The target is toxin RelE3 from an unclassified Methanothrix, or possibly one domain of it.

Target sequence: MVFTLELSRTAQKALNKLPANAVKRIWAHLEEIKNDPYRPRPLADIVPVEGSDITYRLRIGRLRVEYEVHENNDSIKISKIFRKKRSSDYR

Starting minibinder sequence: MSEEDKEDNKILTEKGKKKMKELLKAAKKGDKEAEEIYKKALKLGGVMPYFLSLEYEERKKKREEKKQ

Backbone model:
């Protein structure tokens, strides 16, 4: 049985700013997470988020998706979606 | 964005519009999950109605399985 997805208001705002291809990539990975939100995947890294027992970060290239696993409700809440910014030093 | 990406976006947007009609019908019949998803899809626009309709169909299938 798969988890259901819920989108936070913050995540909704982030999705509205992304190109359709980025949304398609994110959604493909979210479908995999719904089957097993804890299992690492070859093309996308999953790490726990400090300060929360139920929050994880999915890393897709420069995209980051933070999600909460609510086992009591069989739901995954997408809390934040953002692109990692880099301060780059071209030295 | 490639021409292929633009065409995919257009196709998914049109599929989403059709799905929005189905979601609204279900919401009017009292389906609370359809109502929730319809409201989110309306807010998001673009390709999101299509993807959120997939989520609705999964929730509906899950409900039908529990009835049996």
């Amino acid at each position: 049985m798969v988890f259901t997805l819920e989108l936070s208001r913050t995540a909704q705002k982030a999705l509205n700013k992304l190109p359709a291809n980025a949304v398609k990539r994110i959604w493909a990975h979210l479908e995999e997470i719904k089957n097993d939100p804890y299992r690492p995947r070859p093309l996308a890294d999953i790490v726990p988020v400090e300060g929360s027992d139920i929050t994880y970060r999915l890393r897709i290239g420069r995209l980051r998706v933070e999600y909460e696993v609510h086992e009591n409700n069989d739901s995954i809440k997408i809390s934040k979606i953002f692109r990692k910014k880099r301060s780059s030093d071209y030295r | 964005m490639s021409e292929e990406d633009k065409e995919d976006n257009k196709i998914l947007t049109e599929k989403g519009k059709k799905k929005m009609k189905e979601l609204l019908k279900a919401a009017k019949k009292g389906d609370k999950e359809a109502e929730e998803i319809y409201k989110k899809a309306l807010k998001l626009g673009g390709v999101m109605p299509y993807f959120l309709s997939l989520e609705y169909e999964e929730r509906k299938k899950k409900r039908e399985e529990k009835k049996q």

All structures and binding effects here are computed, not measured, and may be mistaken.

## Mutant 1: Phe51

From what the model says, mutating the binder's Phe51 to Ala likely diminishes binding. In the starting design, this ring on helix 3 rests against target Lys24 and Trp27. With Ala, the binder has no reliable placement, probably because a methyl group cannot cover the same surface. The starting design remains the template, the best design so far, on which each mutant is built.

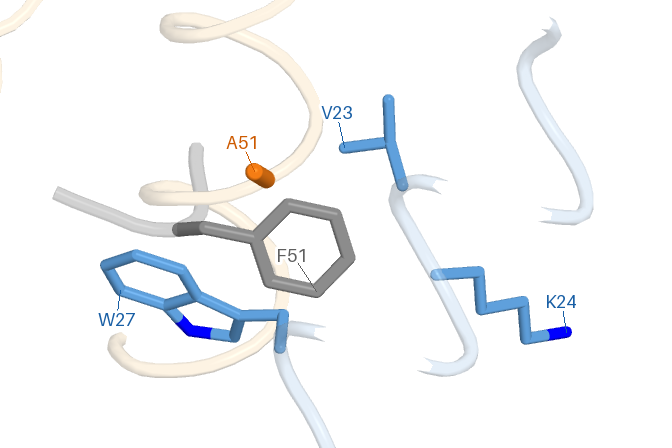
Phe51 to Ala near target Val23, Lys24 and Trp27, with the old side chain gray, the new one orange and target residues blue. Throughout, dashed lines are the polar contacts of just the one model drawn; some don't hold up in repeat predictions, and the text doesn't count them.

## Mutant 2: Asn9, Tyr50, Glu58

A quick pass on Asn9 to Arg, Tyr50 to Trp and Glu58 to Ser: together they seem to help predicted binding. On helix 1, Arg9 keeps Asn's contact with target Ala20 and adds hydrogen bonds to the backbone of Asn16 and Leu18. On helix 3, Trp50 lies against target Val23, Lys24 and Trp27, where Tyr made no lasting contact. Ser58 hydrogen-bonds to target Glu31 and Lys34, whereas Glu only grazed Val2 and Lys34.

The binder also shifts: its Gly45 backbone gains a hydrogen bond to target Asn16, while its Asp8 loses a salt bridge to Lys24. No single mutation can take the credit, and all three enter the template.

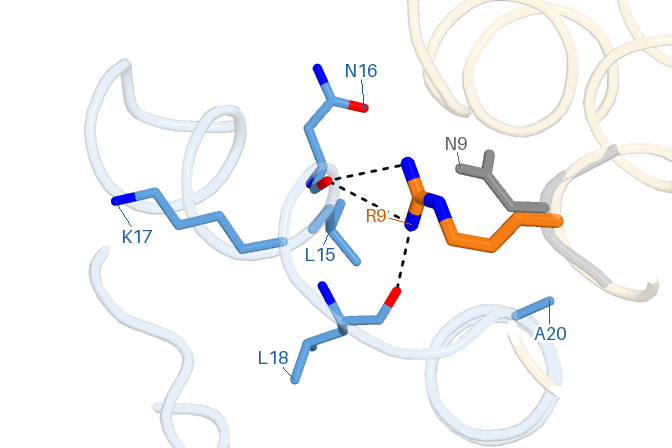
Asn9 to Arg near target Asn16, Leu18 and Ala20, with the old binder overlaid on the new pose.

## Mutant 3: Lys40

Here's what Lys40 to Gly does in the model: it lowers affinity sharply and leaves the pose uncertain. Lys40 only brushes target Gln12, so contacts do not explain the loss. Flexible glycine may destabilize binder helix 2, where this residue sits. The template keeps Lys.

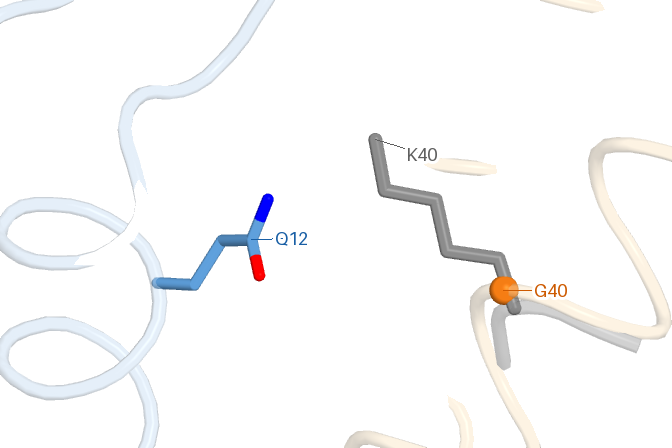
Lys40 to Gly near target Gln12, overlaid on the template's pose.

## Mutant 4: Arg9, Gly46, Lys62

By the model's account, combining Arg9 to Thr, Gly46 to Leu and Lys62 to Trp likely diminishes binding greatly. No dependable pose emerges. Thr is probably too short for Arg9's hydrogen bonds to the target backbone. Leu may strain the binder's loop near target Asn16, and Trp adds bulk where Lys62 touches target Val2. Any of these could be responsible, and none is kept.

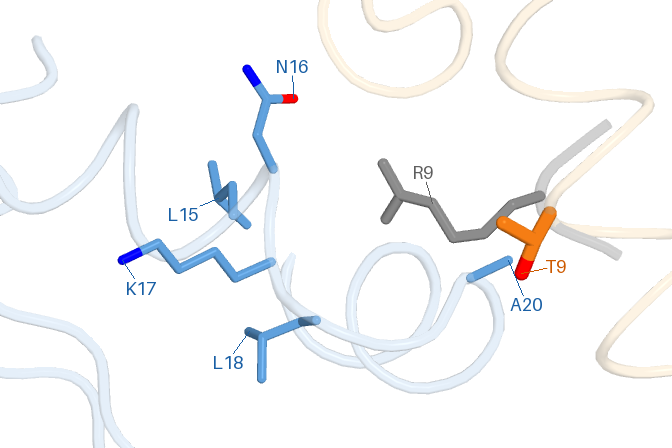
Arg9 to Thr near target Asn16, Leu18 and Ala20, overlaid on the template's pose.

## Mutant 5: Thr13, Lys62

A first look at Thr13 to Ile and Lys62 to Arg: the pair seems to help modelled binding. Binder position 13, on helix 1, makes no persistent target contact either way. Arg62, on helix 3, retains the contact with target Val2 and adds a salt bridge to Glu31, though binder Arg9 slips off Ala20. The salt bridge is a plausible cause, but Ile13 could contribute indirectly. Both mutations join the template.

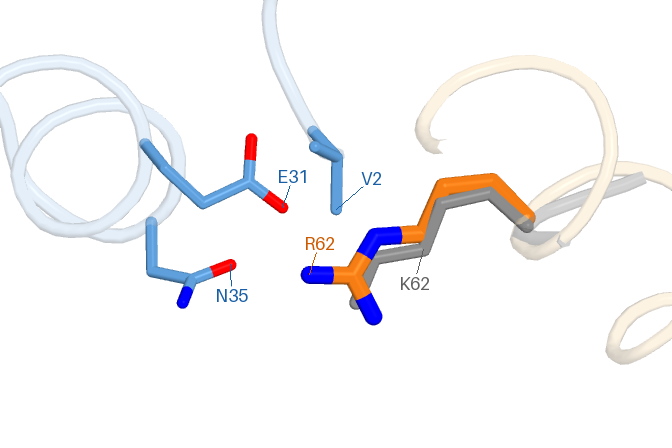
Lys62 to Arg beside target Val2, Glu31 and Asn35.

## Mutant 6: Leu52

Here's what Leu52 to Trp is predicted to do: it raises affinity. From helix 3, Leu only skims target Leu7. Trp spreads across target Glu6, Leu7 and Gln12 and hydrogen-bonds to Gln12, suggesting that this site suits a broad ring with a polar NH.

Binder Lys40 also gains a salt bridge to target Glu6. The apparent costs are that binder Glu36 approaches the same negative charge and Trp50 leaves target Trp27. Trp52 is carried forward.

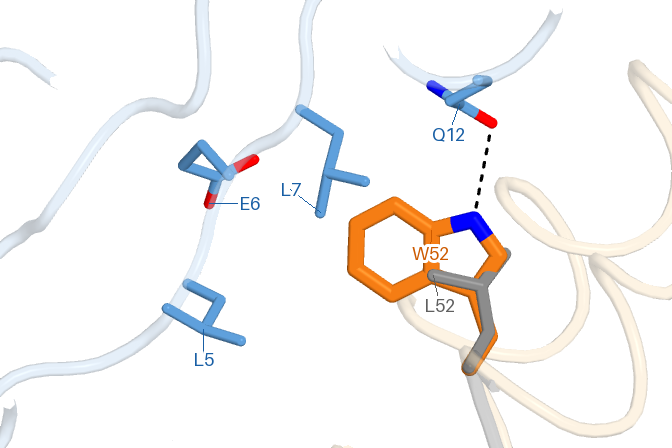
Leu52 to Trp beside target Leu5, Glu6, Leu7 and Gln12.

## Mutant 7: Val47

From what the model says, Val47 to Ile likely has little effect on binding. At the start of helix 3, either residue nestles against target Leu15, Asn16 and Val23 and makes a backbone hydrogen bond to Asn16. Target Val23 trades contact with binder Trp50 for Phe51. The extra carbon appears to add little, so Val stays.

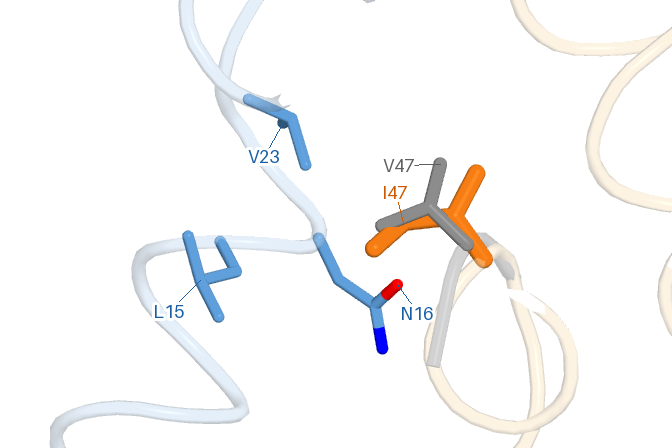
Val47 to Ile beside target Leu15, Asn16 and Val23.

## Mutant 8: Gly45, Leu54, Ser58

A quick pass on Gly45 to Gln, Leu54 to Tyr and Ser58 to His: they seem to hurt predicted binding badly. The model cannot settle on a pose. In the template, Gly45 bonds to target Asn16, Leu54 and Ser58 flank target Trp27, and Ser58 bonds to Glu31 and Lys34. Every replacement is larger, so crowding is a reasonable guess. The template is unchanged.

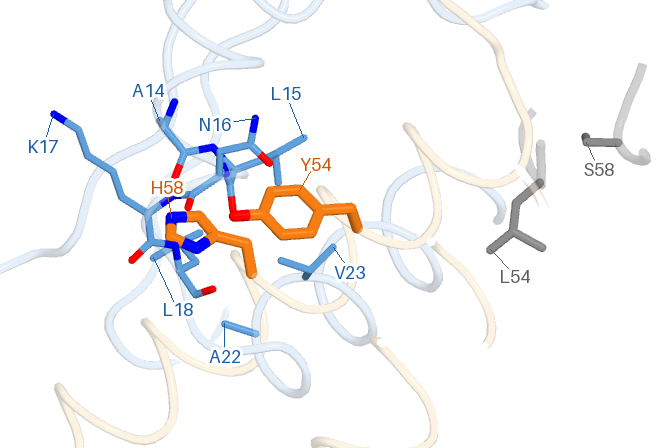
Ser58 to His and Leu54 to Tyr, overlaid on the template's pose, with target Leu15, Asn16 and Val23 among the residues drawn.

## Mutant 9: Val47, Pro49

Here's what Val47 to Ile with Pro49 to Tyr does in the model: it leaves affinity about the same. Ile again reproduces Val's contacts. Position 49 on helix 3 stays clear of the target as Pro or Tyr, so the new ring presumably has nothing to grip. Neither mutation is adopted.

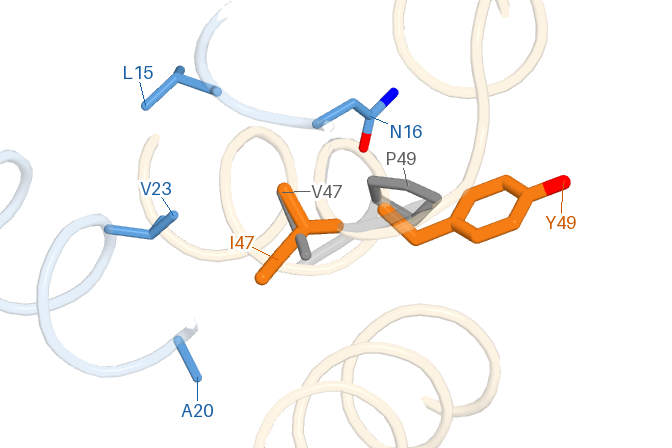
Val47 to Ile and Pro49 to Tyr near target Leu15, Asn16, Ala20 and Val23.

## Mutant 10: Gly45, Met48

According to the model, Gly45 to Asn with Met48 to Ser likely weakens binding severely. The binder's position becomes uncertain. Met48, on helix 3, lies along target Gln12 and Leu15, which small, polar Ser would struggle to cover. Asn might also disturb the loop's hydrogen bond to target Asn16. The effects cannot be separated, and both mutations are dropped.

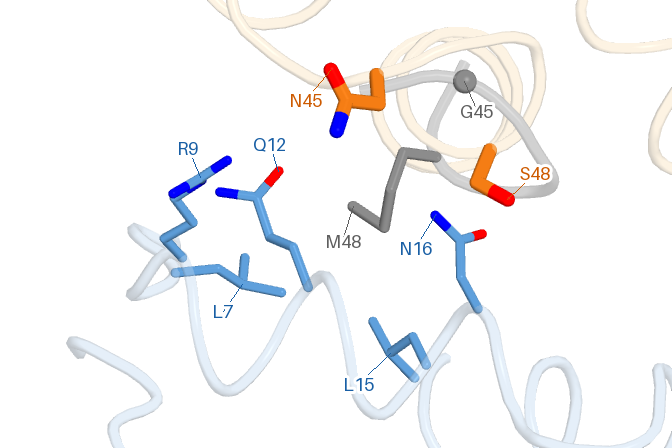
Met48 to Ser and Gly45 to Asn near target Gln12, Leu15 and Asn16, overlaid on the template's pose.

## Mutant 11: Met48, Phe51, Leu54

A first look at Met48 to Ala, Phe51 to Gln and Leu54 to Ala: they seem to hurt modelled binding greatly. No convincing complex forms. Phe51 now touches target Leu7, Leu15 and Trp27, with Met48 also on Leu15 and Leu54 on Trp27. Making these side chains smaller or polar probably hollows out the hydrophobic center of the interface. The template stands.

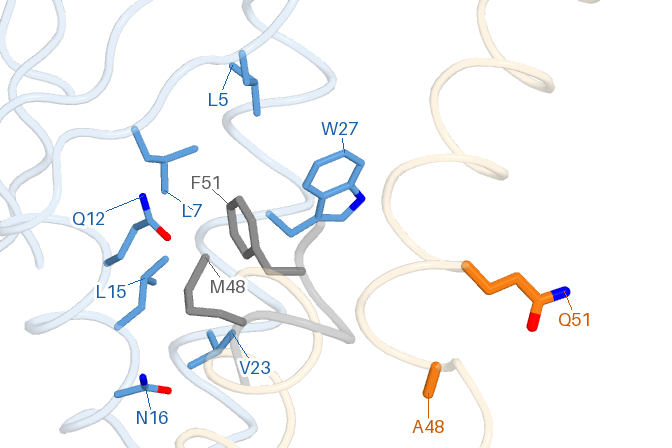
Phe51 to Gln and Met48 to Ala near target Leu7, Leu15 and Trp27, overlaid on the template's pose.

## Mutant 12: Glu36, Arg59, Arg62

Here's the prediction for Glu36 to Asp, Arg59 to Met and Arg62 to Glu: affinity falls steeply, without a trustworthy pose. From helix 3, Arg59 touches target Thr4, bonds to the Leu5 backbone and pairs with Glu6. Met cannot supply those polar interactions. Glu62 would bring a like charge toward target Glu31, and Asp36 remains negative near Glu6. Lost charge pairing may explain the result, and the set is discarded.

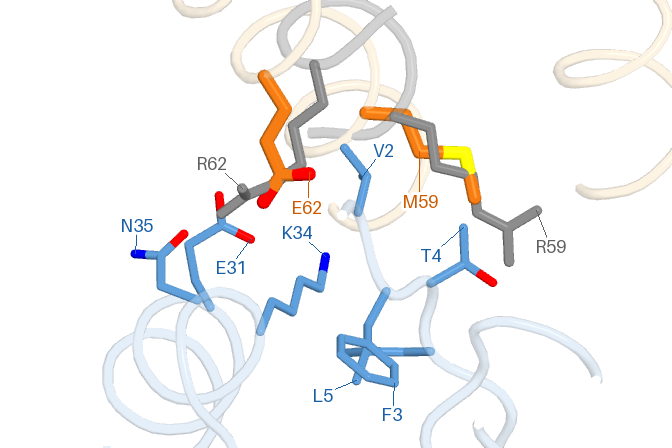
Arg62 to Glu and Arg59 to Met near target Thr4, Leu5 and Glu31, overlaid on the template's pose.

## Mutant 13: Val47, Trp52

From what the model says, Val47 to Ile with Trp52 to Leu likely diminishes binding greatly. Leu52 gives up target Glu6 and Gln12 and scarcely reaches Leu7, while Ile47 loses touch with target Leu15. Since Ile47 alone is about neutral, the evidence points to removal of the Trp ring. The template retains Val47 and Trp52.

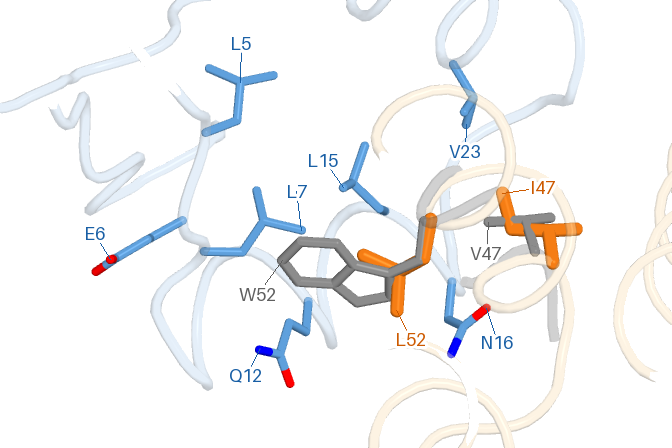
Val47 to Ile and Trp52 to Leu near target Glu6, Leu7, Gln12, Leu15 and Val23.

## Mutant 14: Arg9, Phe51

A quick pass on Arg9 to Gln and Phe51 to Asp: they seem to hurt predicted binding severely. The model finds no clear docking position. Asp would put a charge among target Leu7, Leu15 and Trp27, where shedding water is costly. Gln may also fall short of the target backbone that Arg9 reaches. Neither is kept.

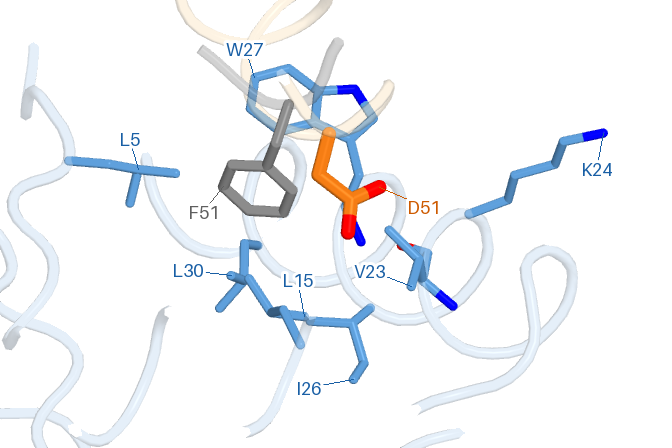
Phe51 to Asp near target Leu15, Val23 and Trp27, overlaid on the template's pose.

## Mutant 15: Met48, Glu55, Ser58

Here's what Met48 to Gln, Glu55 to Met and Ser58 to Thr do in the model: they lower affinity sharply and leave the pose unresolved. Glu55, on helix 3, bonds to the target's Leu5 backbone and pairs with Lys34. Met can do neither, although it removes a like charge near target Glu31. Gln48 brings polarity to target Leu15, and Thr58 adds a branch beside Trp27. The cause could be shared, and the template stays.

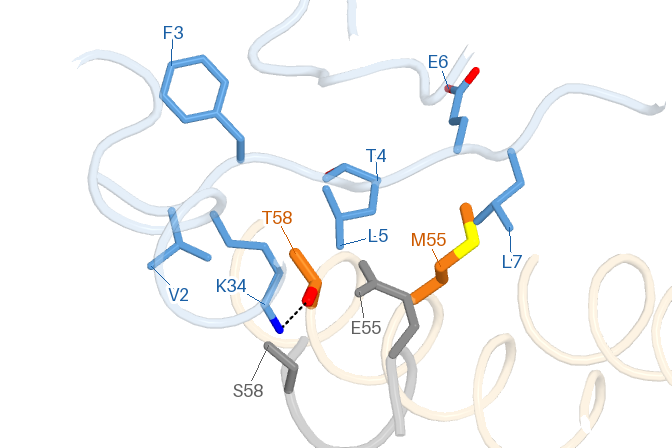
Glu55 to Met and Ser58 to Thr near target Thr4, Leu5 and Lys34.

## Mutant 16: Asp8, Glu55, Arg62

By the model's account, Asp8 to Gln, Glu55 to Gln and Arg62 to Glu likely diminish binding substantially. Position 8, on helix 1, remains marginal near target Ala20. Gln55 keeps target Trp27 but loses the Leu5 hydrogen bond and Lys34 salt bridge. Glu62 still touches target Val2 but no longer pairs with Glu31, and binder Trp52 lets go of Gln12. These polar links appear important collectively, and the mutant is set aside.

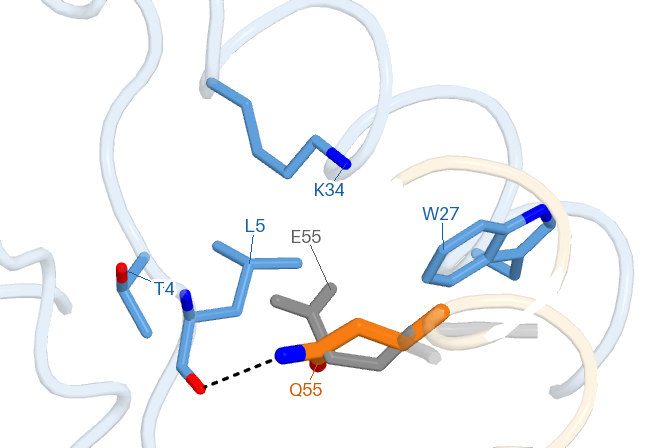
Glu55 to Gln beside target Thr4, Leu5, Trp27 and Lys34.

## Mutant 17: Arg9, Arg59, Arg62

A first look at Arg9 to Lys, Arg59 to Glu and Arg62 to Lys: they seem to hurt modelled binding badly. The binder shifts, and all three positions lose stable contact with the target. Glu59 may be repelled by target Glu6, while Lys keeps Arg's charge but lacks its broad hydrogen-bonding group. The arginines remain in the template.

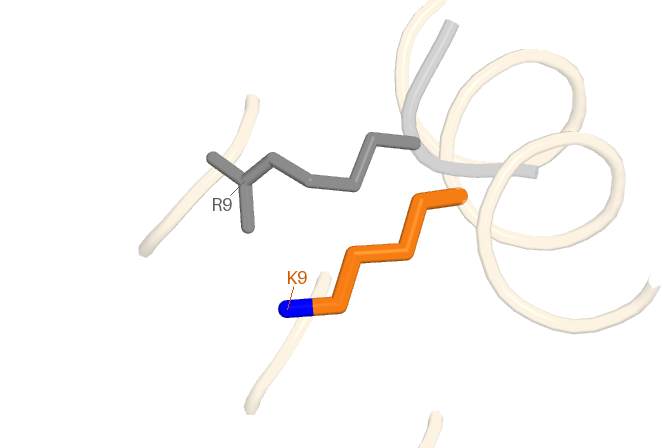
Arg9 to Lys, with the old binder overlaid on the new pose and no target residue close enough to draw.

## Mutant 18: Lys15

Here's what the binder's Lys15 to Glu is predicted to do: it keeps affinity roughly unchanged. Neither side chain engages the target from this spot on helix 1, which probably explains why charge reversal is tolerated. Binder Trp52 loses some contact with target Gln12, with no evident cost. Lys stays.

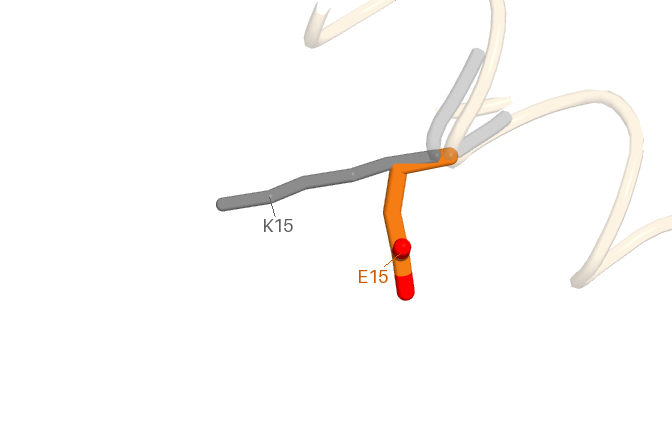
Lys15 to Glu, with no target residue close enough to draw.

## Mutant 19: Lys40, Met48

From what the model says, Lys40 to His with Met48 to Tyr likely diminishes binding greatly. His40 touches target Glu6 and bonds to the Leu7 backbone, but the salt bridge is gone. Tyr48 keeps target Leu15, leaves Gln12 and reaches Ala20, Val23 and the Leu18 backbone. Meanwhile, binder Gly45 loses its bond to Asn16 and Val47 loses Leu15. The new contacts apparently fail to repay those they displace, so neither mutation is retained.

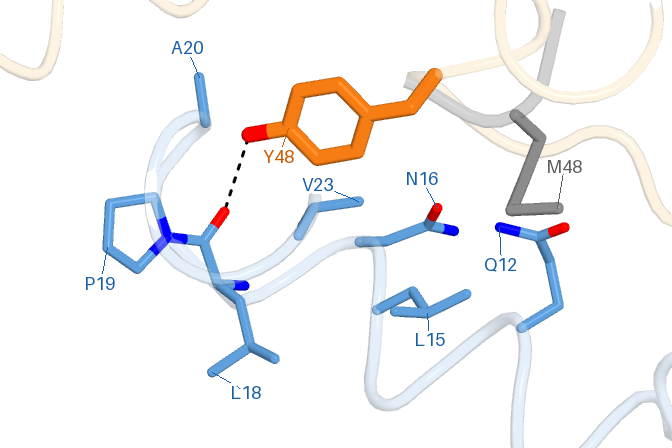
Met48 to Tyr near target Gln12, Leu15, Leu18, Ala20 and Val23.

## What the predictions favor

The best design overall is mutant 6, which has a confidently modelled interface and is predicted to bind far better than the start. It carries Asn9 to Arg, Thr13 to Ile, Tyr50 to Trp, Leu52 to Trp, Glu58 to Ser and Lys62 to Arg.

Final sequence: MSEEDKEDRKILIEKGKKKMKELLKAAKKGDKEAEEIYKKALKLGGVMPWFWSLEYESRKKRREEKKQ

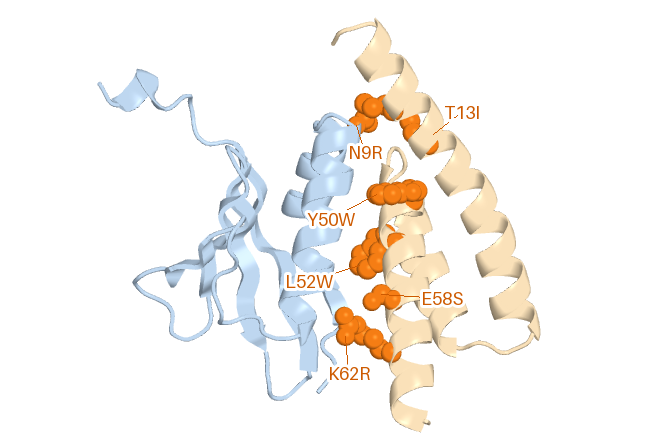
The final complex, with the target pale blue, the binder pale orange and side chains that differ from the start as orange spheres.

The predictions favor a helix that lays hydrophobic side chains over target Leu7, Leu15, Val23 and Trp27. The clearest evidence is for binder Phe51 at the center and Trp52 reaching toward target Glu6 and Gln12. Val or Ile at 47, Met48, Trp50 and Leu54 complete the patch.

Around it, they favor matched polar partners: binder Lys40 and Arg59 for target Glu6, Arg62 for Glu31, Glu55 for Lys34 and the Leu5 backbone, and a small Ser58 for Glu31 and Lys34. Binder Arg9 and Gly45 hold the region around target Asn16. Most of these preferences rest on combined mutations and are less certain.

The changes to avoid are small or polar residues in the hydrophobic center, acidic residues at binder positions 59 and 62, glycine at 40, and probably added bulk at loop positions 45 and 46. The substitutions tried at binder positions 15 and 49, away from the interface, are predicted to offer little.